The target was an immunity protein 30 domain-containing protein from Clostridium, or possibly one domain of it, and the binder was a 124-residue nanobody.

Target sequence: MSFVEQIEVNRLAVLCGIFSKEELIKFLDKIIANLDEPPYEIIEASLVFNSNMQDALHILRDYFYRRNGDDLNIHKELLHIISDKYQANEININDSIYYLDNLMKEANLDNEITSIINYLSDGLYLAEQKIYGDLETIEDEFIKFILKY

Starting nanobody: QVQLVESGGGLVQPGGSLRLSCAASGFKYVPFEMAWFRQAPGKEREGVSWLRVHSGSTTYVDSVKDRFTISRHNANNTVYLQMNMLKPEDTAIYYCAAATEITKDKGASGFDYWGQGTQVTVSS

Folding the sequences together gives this model.
């Protein structure tokens, strides 16, 4: 995965709540330290981050779209990050679905993926409220989805 | 390099208690489900108690319900079976099992990792 793609993964992960602001700052600093000629946009985003995070995120988004060839790898990587954290028991199903819902709001996910996330989100709510279904069944369906990634 | 190691078995009188431990190591991720099975002489291995690791949800076979409690220690991936009010019919080799794939099969074929077993004998 190119560093341009890695920037977009980290930007969306922060917007979704999966990563902290500090993790993104450290990632940008690592890119700057590892390149002979870091792109001006990355340096600018790093410099303004603490005073105006919103502007920094917009700079990174614009940088990505000027150079982006394939959003599919970005979305798959974010789904993998959530999958890995869930499987490691670092986050629960409620946290996972919360991050997935945020990802839908911040990115244009494939319609099939969006449909499944909405189904799982609704299903979990209904099972937790004891309106319809059961928690074990919806957890199994969630796991089947997340294991794809 | 995955290992499940049971301990805590022994001889106990009817009405007594035992606590079995299963230390799990070498897993990349926590298993989706861990379980205790038992095998009495001349019988097939049967499920006793199941723990869904991520949710904490527990299930028990009817014959041990309200007497046995499955639990898990978060820090070291160790699963316990607290066995109270033990009866001679609980006499068996007890096995710890883990599932790293989702299946609807609660029987032995649904579990891909097994311990060596620990003997529990309930006798007057």
């Amino acid at each position: 995965m190119s560093f341009v793609e890695q920037i977009e993964v980290n930007r969306l992960a922060v917007l979704c709540g999966i990563f902290s602001k500090e993790e993104l700052i450290k990632f940008l600093d690592k890119i700057i330290a590892n390149l002979d000629e870091p792109p001006y946009e990355i340096i600018e985003a790093s410099l303004v981050f603490n005073s105006n995070m919103q502007d920094a995120l917009h700079i990174l988004r614009d940088y990505f779209y000027r150079r982006n060839g394939d959003d599919l790898n970005i979305h798959k990587e974010l789904l993998h990050i959530i999958s890995d954290k869930y499987q490691a028991n670092e986050i629960n199903i409620n946290d996972s679905i919360y991050y997935l819902d945020n990802l839908m709001k911040e990115a244009n996910l494939d319609n099939e993926i969006t449909s499944i996330i909405n189904y799982l989100s609704d299903g979990l709510y209904l099972a937790e409220q004891k309106i319809y279904g059961d928690l074990e069944t919806i957890e199994d369906e969630f796991i089947k989805f997340i294991l794809k990634y | 390099q995955v290992q499940l190691v049971e301990s805590g078995g022994g001889l106990v009188q009817p009405g007594g208690s035992l606590r079995l431990s299963c230390a799990a190591s070498g897993f990349k991720y926590v298993p989706f489900e861990m379980a205790w099975f038992r095998q009495a002489p001349g019988k097939e291995r049967e499920g006793v108690s199941w723990l869904r690791v991520h949710s904490g949800s527990t299930t028990y076979v009817d014959s041990v319900k309200d007497r046995f409690t499955i639990s898990r220690h978060n820090a070291n991936n160790t699963v316990y079976l607290q066995m109270n009010m033990l009866k001679p019919e609980d006499t068996a080799i007890y096995y710890c099992a883990a599932a790293t794939e989702i299946t609807k099969d609660k029987g032995a074929s649904g579990f891909d990792y097994w311990g060596q077993g620990t003997q529990v004998t309930v006798s007057s």

The site spanned target D84 to N89, running from a helix into a loop, and a helical stretch bearing acidic E136, E139 and D140 beside I143 and K144. Numbering is sequential along each chain, not an antibody scheme. All structures and binding effects here were computed, not observed. Each step made substitutions in the baseline, the best nanobody up to that point.

## Step 1: Y29M+H54Y

Binder Y29 (CDR1) hydrogen-bonded to target D84 and lay against D84, Q87 and A88. Binder H54 (CDR2) bonded to the backbone of target Y86 and touched Y86 and N89. Y29M+H54Y gave a far worse predicted binder, with no reliable pose. Methionine lacks tyrosine's hydroxyl, and tyrosine is bulkier than histidine, so either substitution could have been responsible.

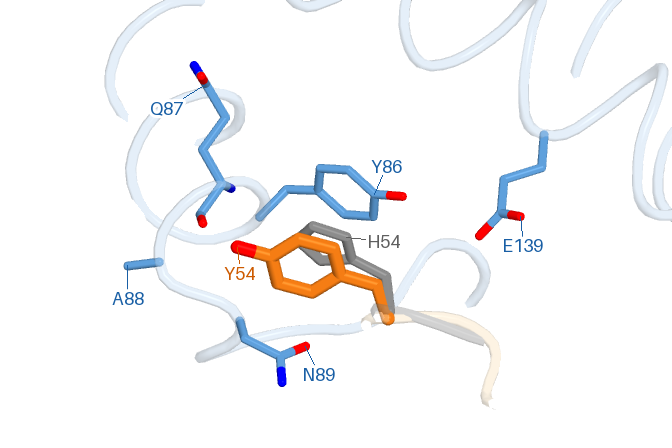
H54Y laid onto the earlier pose near target Y86 and N89, with the old side chain gray, the new one orange and target residues blue. Only one of the repeated predictions is pictured each time, with dashes for its possible hydrogen bonds; the text follows the consensus of the predictions, so the two can differ.

## Step 2: Y29H

The binder was altered by Y29H alone, replacing the tyrosine that bonded to target D84. Its predicted grip was greatly loosened, and no convincing pose emerged. Histidine's shorter ring probably could not reach D84 while covering Q87 and A88.

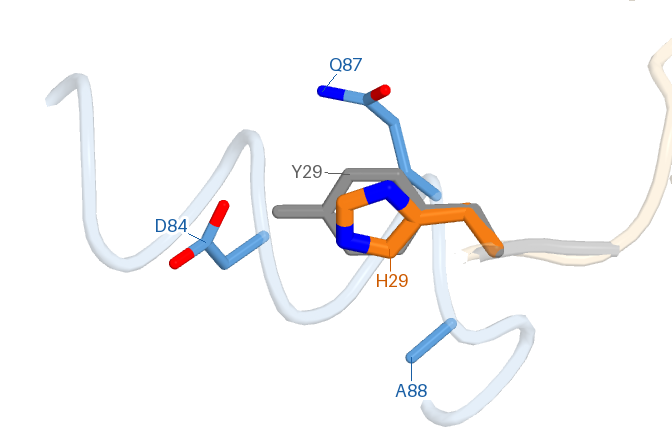
Y29H beside target D84, Q87 and A88.

## Step 3: E33R+T103S

E33R+T103S replaced residues in CDR1 and CDR3 that had no steady target contact. The result was predicted to bind more tightly and became the baseline. R33 only grazed target D140, and S103 made no lasting contact. Binder R52 and K106 lost their salt bridges to E136, and I102 left D140. Removing a negative charge near the acidic helix may have helped, but neither substitution was tested alone.

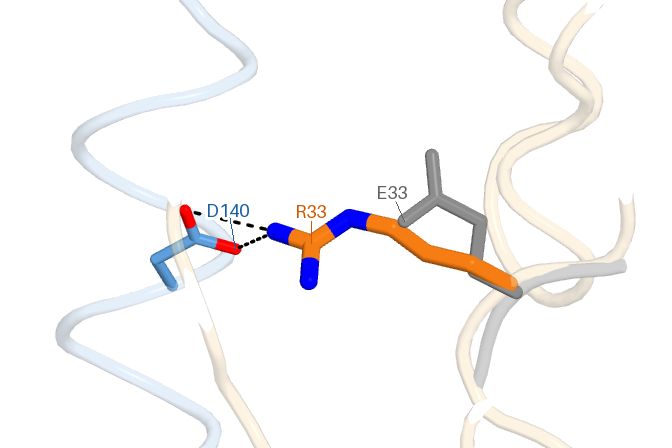
E33R near target D140.

## Step 4: R33H+I102L

Binder R33 skimmed target D140, while I102 (CDR3) rested on I143 and K144. In the R33H+I102L variant, the predicted hold was stronger, and both substitutions were carried forward. H33 had no steady contact, L102 touched D140 as well as I143 and K144, and framework N74 gained a hydrogen bond to target N89. Leucine's different branching may have fitted the helix better, though the credit could not be assigned.

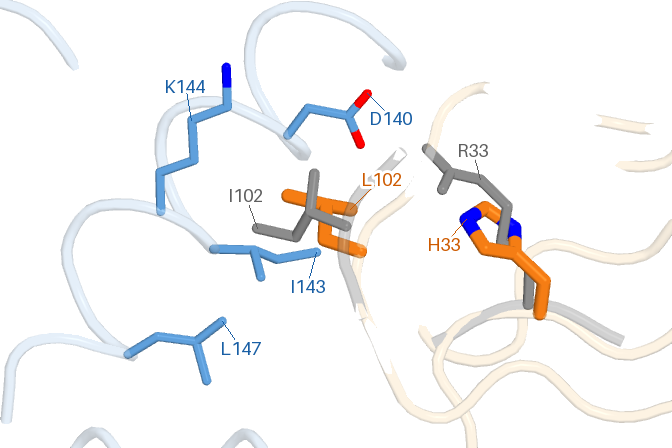
R33H+I102L with target D140, I143, K144 and L147.

## Step 5: F32M+S103T

Binder F32 (CDR1) lay against target I143 and L147, while S103 had no stable contact. F32M+S103T made essentially no difference to predicted binding, and the baseline stayed. M32 covered the same residues and T103 remained uninvolved, suggesting that this hydrophobic patch did not require an aromatic ring.

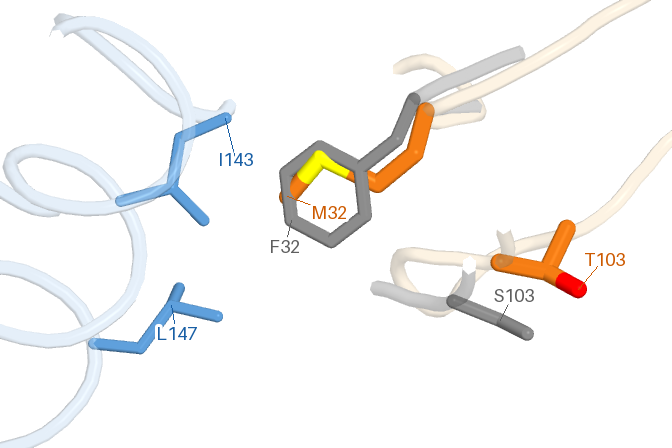
F32M+S103T with target I143 and L147.

## Step 6: H54Q+L102W

H54Q+L102W altered the histidine against target Y86 and N89 and the leucine against D140, I143 and K144. The modelled grip was loosened sharply. Q54 kept the histidine's contacts, but W102 lost K144. Binder N74 lost its bond to N89, although S55 gained one to E139. Tryptophan may have been too bulky, or glutamine a poor replacement for the ring.

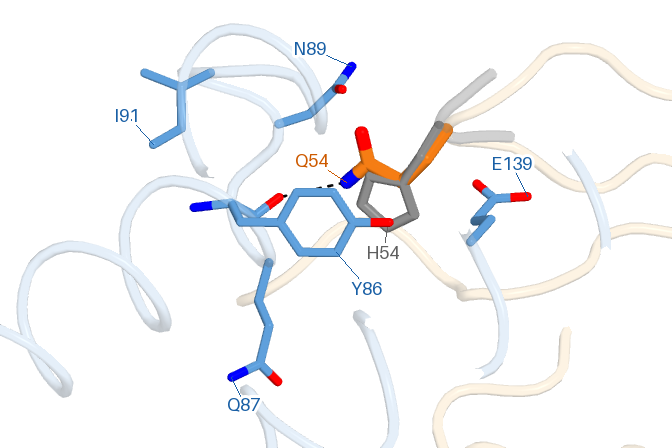
H54Q near target Y86, Q87 and N89.

## Step 7: R52K+S55P

In CDR2, R52 touched target E136 and formed salt bridges with E139 and D140, while the S55 backbone hydrogen-bonded to E139. R52K+S55P was predicted to bind far more loosely than the baseline, and its placement was uncertain. Lysine keeps the charge but lacks arginine's broad guanidinium group, and proline has no backbone NH to donate. Either could have disrupted the pairing with the acids.

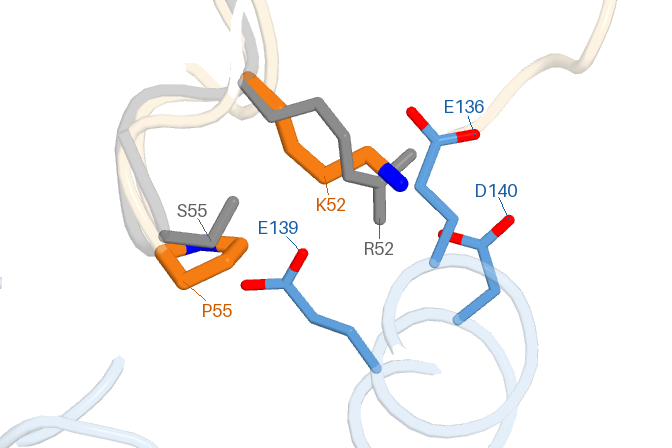
R52K+S55P laid onto the earlier pose beside target E136, E139 and D140.

## Step 8: R52Y+T59Y

This step replaced the salt-bridging R52 again, along with T59 (CDR2), which had no steady target contact. In the R52Y+T59Y variant, the computed hold was much weaker, with no dependable pose. Losing the positive charge opposite target E139 and D140 was a likely cause, though added bulk at 59 could have contributed.

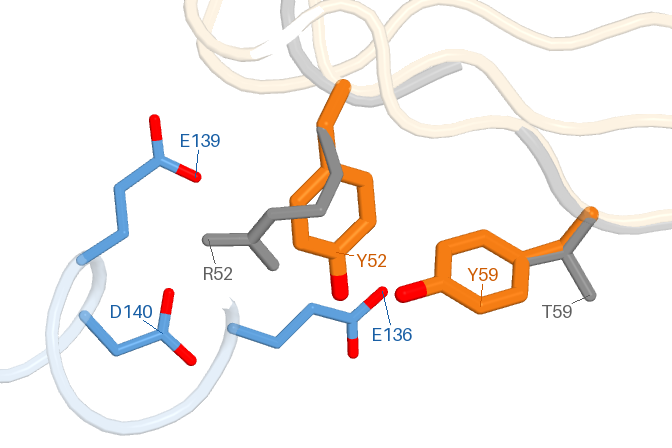
R52Y+T59Y laid onto the earlier pose near target E136, E139 and D140.

## Step 9: S57A

Binder S57 (CDR2) only brushed target E136. S57A left predicted binding about the same and was not kept. Alanine made no steady contact, so the serine's light touch apparently contributed little in this baseline.

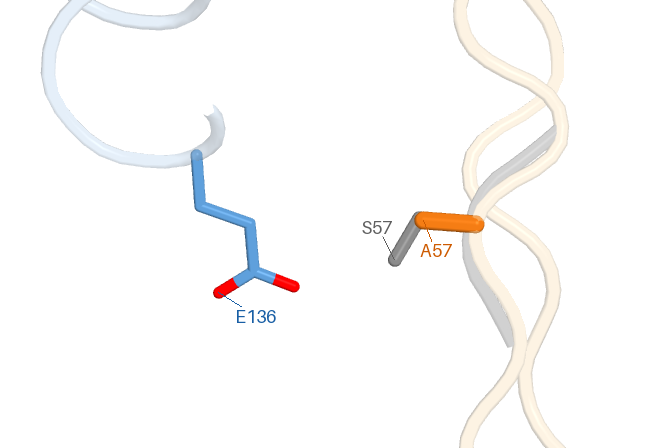
S57A near target E136.

## Step 10: R52F+S55N

The binder was altered by R52F+S55N, at the arginine paired with target E139 and D140 and the serine whose backbone bonded to E139. Its expected grip was greatly weakened, and no trustworthy pose was found. Phenylalanine offers carboxylates neither charge nor hydrogen bonds. R52 replacements had consistently fared badly, pointing to a need for arginine, although each came with another substitution.

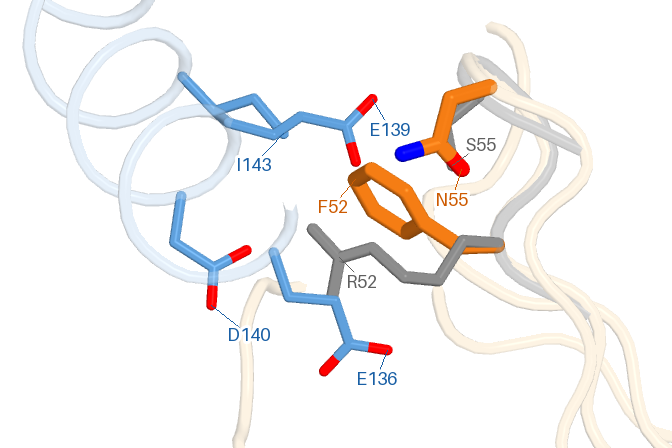
R52F+S55N laid onto the earlier pose by target E136, E139, D140 and I143.

## Step 11: F32L

F32L replaced the ring lying on target I143 and L147. The resulting nanobody was a tighter predicted binder and became the baseline. L32 touched only I143, while binder S55 gained a further hydrogen bond to E139 and S57 gained one to E136. Compact leucine may have let CDR2 settle against the acidic helix in a way that phenylalanine and the longer methionine had not.

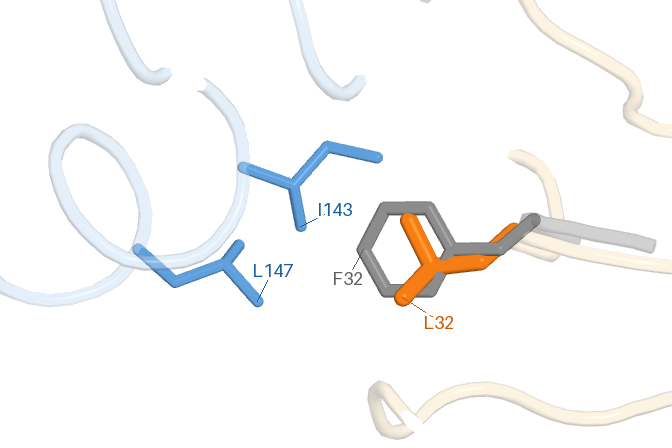
F32L beside target I143 and L147.

## Step 12: Y29N+V53H

Binder Y29 still bonded to target D84 and covered Q87 and A88, while V53 (CDR2) grazed N89. In the Y29N+V53H variant, the predicted hold was far weaker. N29 reached only Q87, and H53 had no steady contact. The backbone bond between binder V30 and target Q87 disappeared, as did the bond from binder N74 to N89. Asparagine was probably too short, though V53H may have shared the blame.

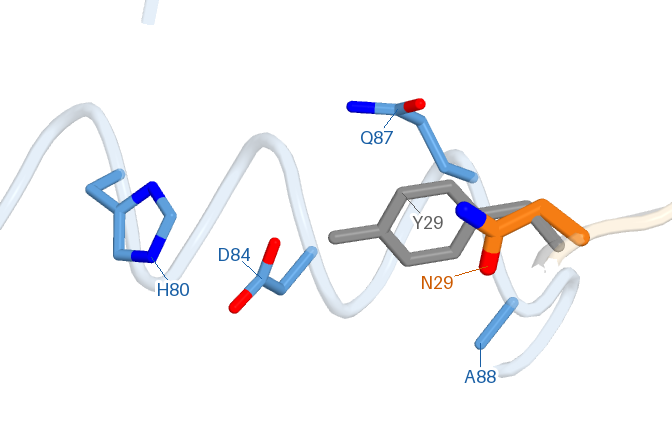
Y29N near target D84, Q87 and A88.

## Step 13: S55R+S57R

Binder S55 bonded to target E139 through backbone and side chain, and S57 bonded to E136. S55R+S57R gave a much worse predicted binder. R55 touched L135 and formed a salt bridge with E139, but the serines' hydrogen bonds were gone and R57 scarcely met E136. Close fit seemed to matter more here than extra positive charge.

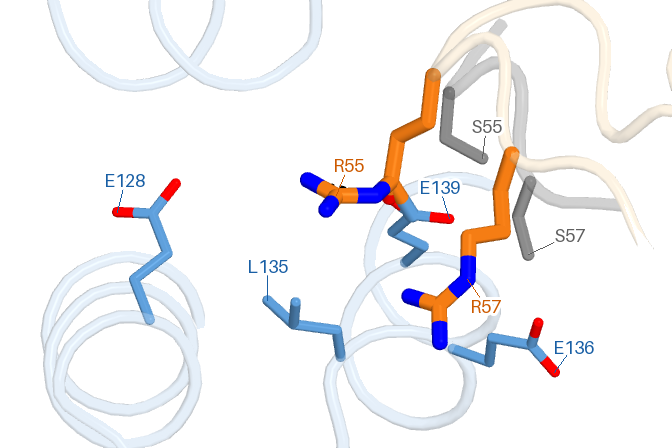
S55R+S57R near target L135, E136 and E139.

## Step 14: Y29W

Y29W put a larger ring in place of the tyrosine bonded to target D84. The modelled grip was loosened, though less severely than in the other variants at this position. W29 still covered D84, Q87 and A88, but hydrogen-bonded to Q87 instead of D84. A large aromatic apparently preserved the packing without replacing the hydroxyl's role.

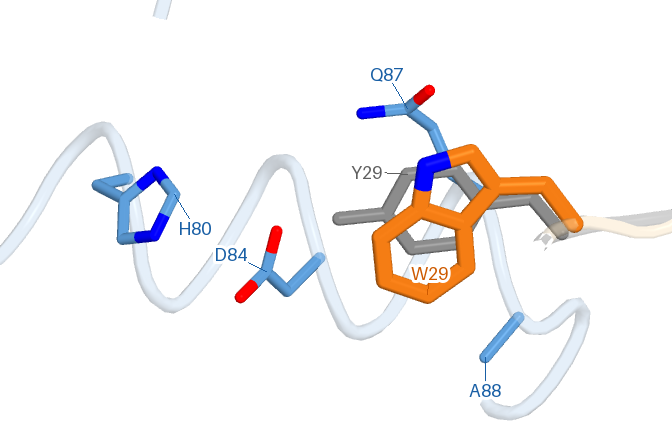
Y29W against target D84, Q87 and A88.

## Step 15: H54Q

H54Q, now alone, replaced a histidine that touched target Y86, Q87 and N89 and bonded to N89 and the Y86 backbone. The variant was predicted to bind far more loosely than the baseline. Q54 retained only its contact with Y86, and binder S55 lost its backbone bond to E139. Histidine's compact, polar ring probably helped position CDR2. H54Q might therefore have explained step 6 too, although it had kept its contacts there.

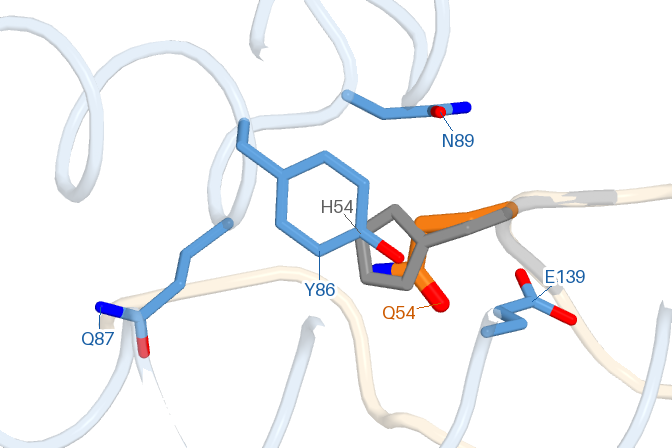
H54Q near target Y86, Q87, N89 and E139.

## The resulting design

The best design came from step 11 and carried F32L+E33H+I102L+T103S. It was predicted to bind far better than the start, with a confidently modelled interface.

Final nanobody: QVQLVESGGGLVQPGGSLRLSCAASGFKYVPLHMAWFRQAPGKEREGVSWLRVHSGSTTYVDSVKDRFTISRHNANNTVYLQMNMLKPEDTAIYYCAAATELSKDKGASGFDYWGQGTQVTVSS

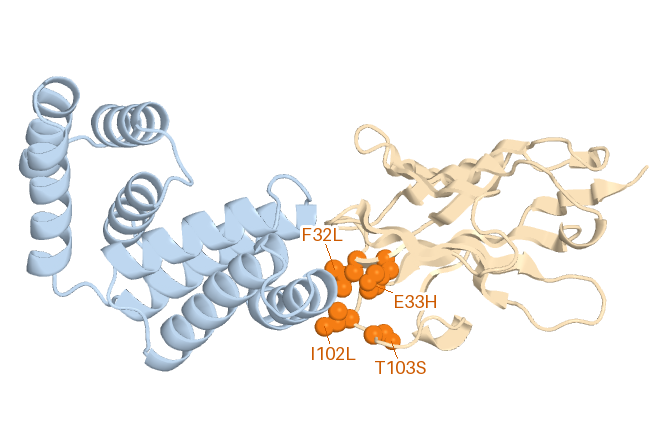
The final complex, with the target pale blue, the binder pale orange and side chains that differ from the start as orange spheres.

## What the predictions favored

Against target D84 to N89, the predictions favored polar rings: binder Y29 to cover Q87 and A88 while bonding to D84, and H54 to engage Y86 and N89. The backbone of binder V30 and framework N74 added hydrogen bonds there.

Against the acidic helix, they favored binder R52 pairing with E139 and D140, with small hydrogen-bonding serines at 55 and 57. Around target I143, they favored medium-sized aliphatic side chains, with the clearest evidence for leucine at binder position 32 and less direct support at 102.

The changes to avoid were replacing Y29 or H54 and, on evidence from paired substitutions, replacing R52 or putting arginines at both 55 and 57. A negative charge at 33 and tryptophan at 102 remained suspect but were never isolated.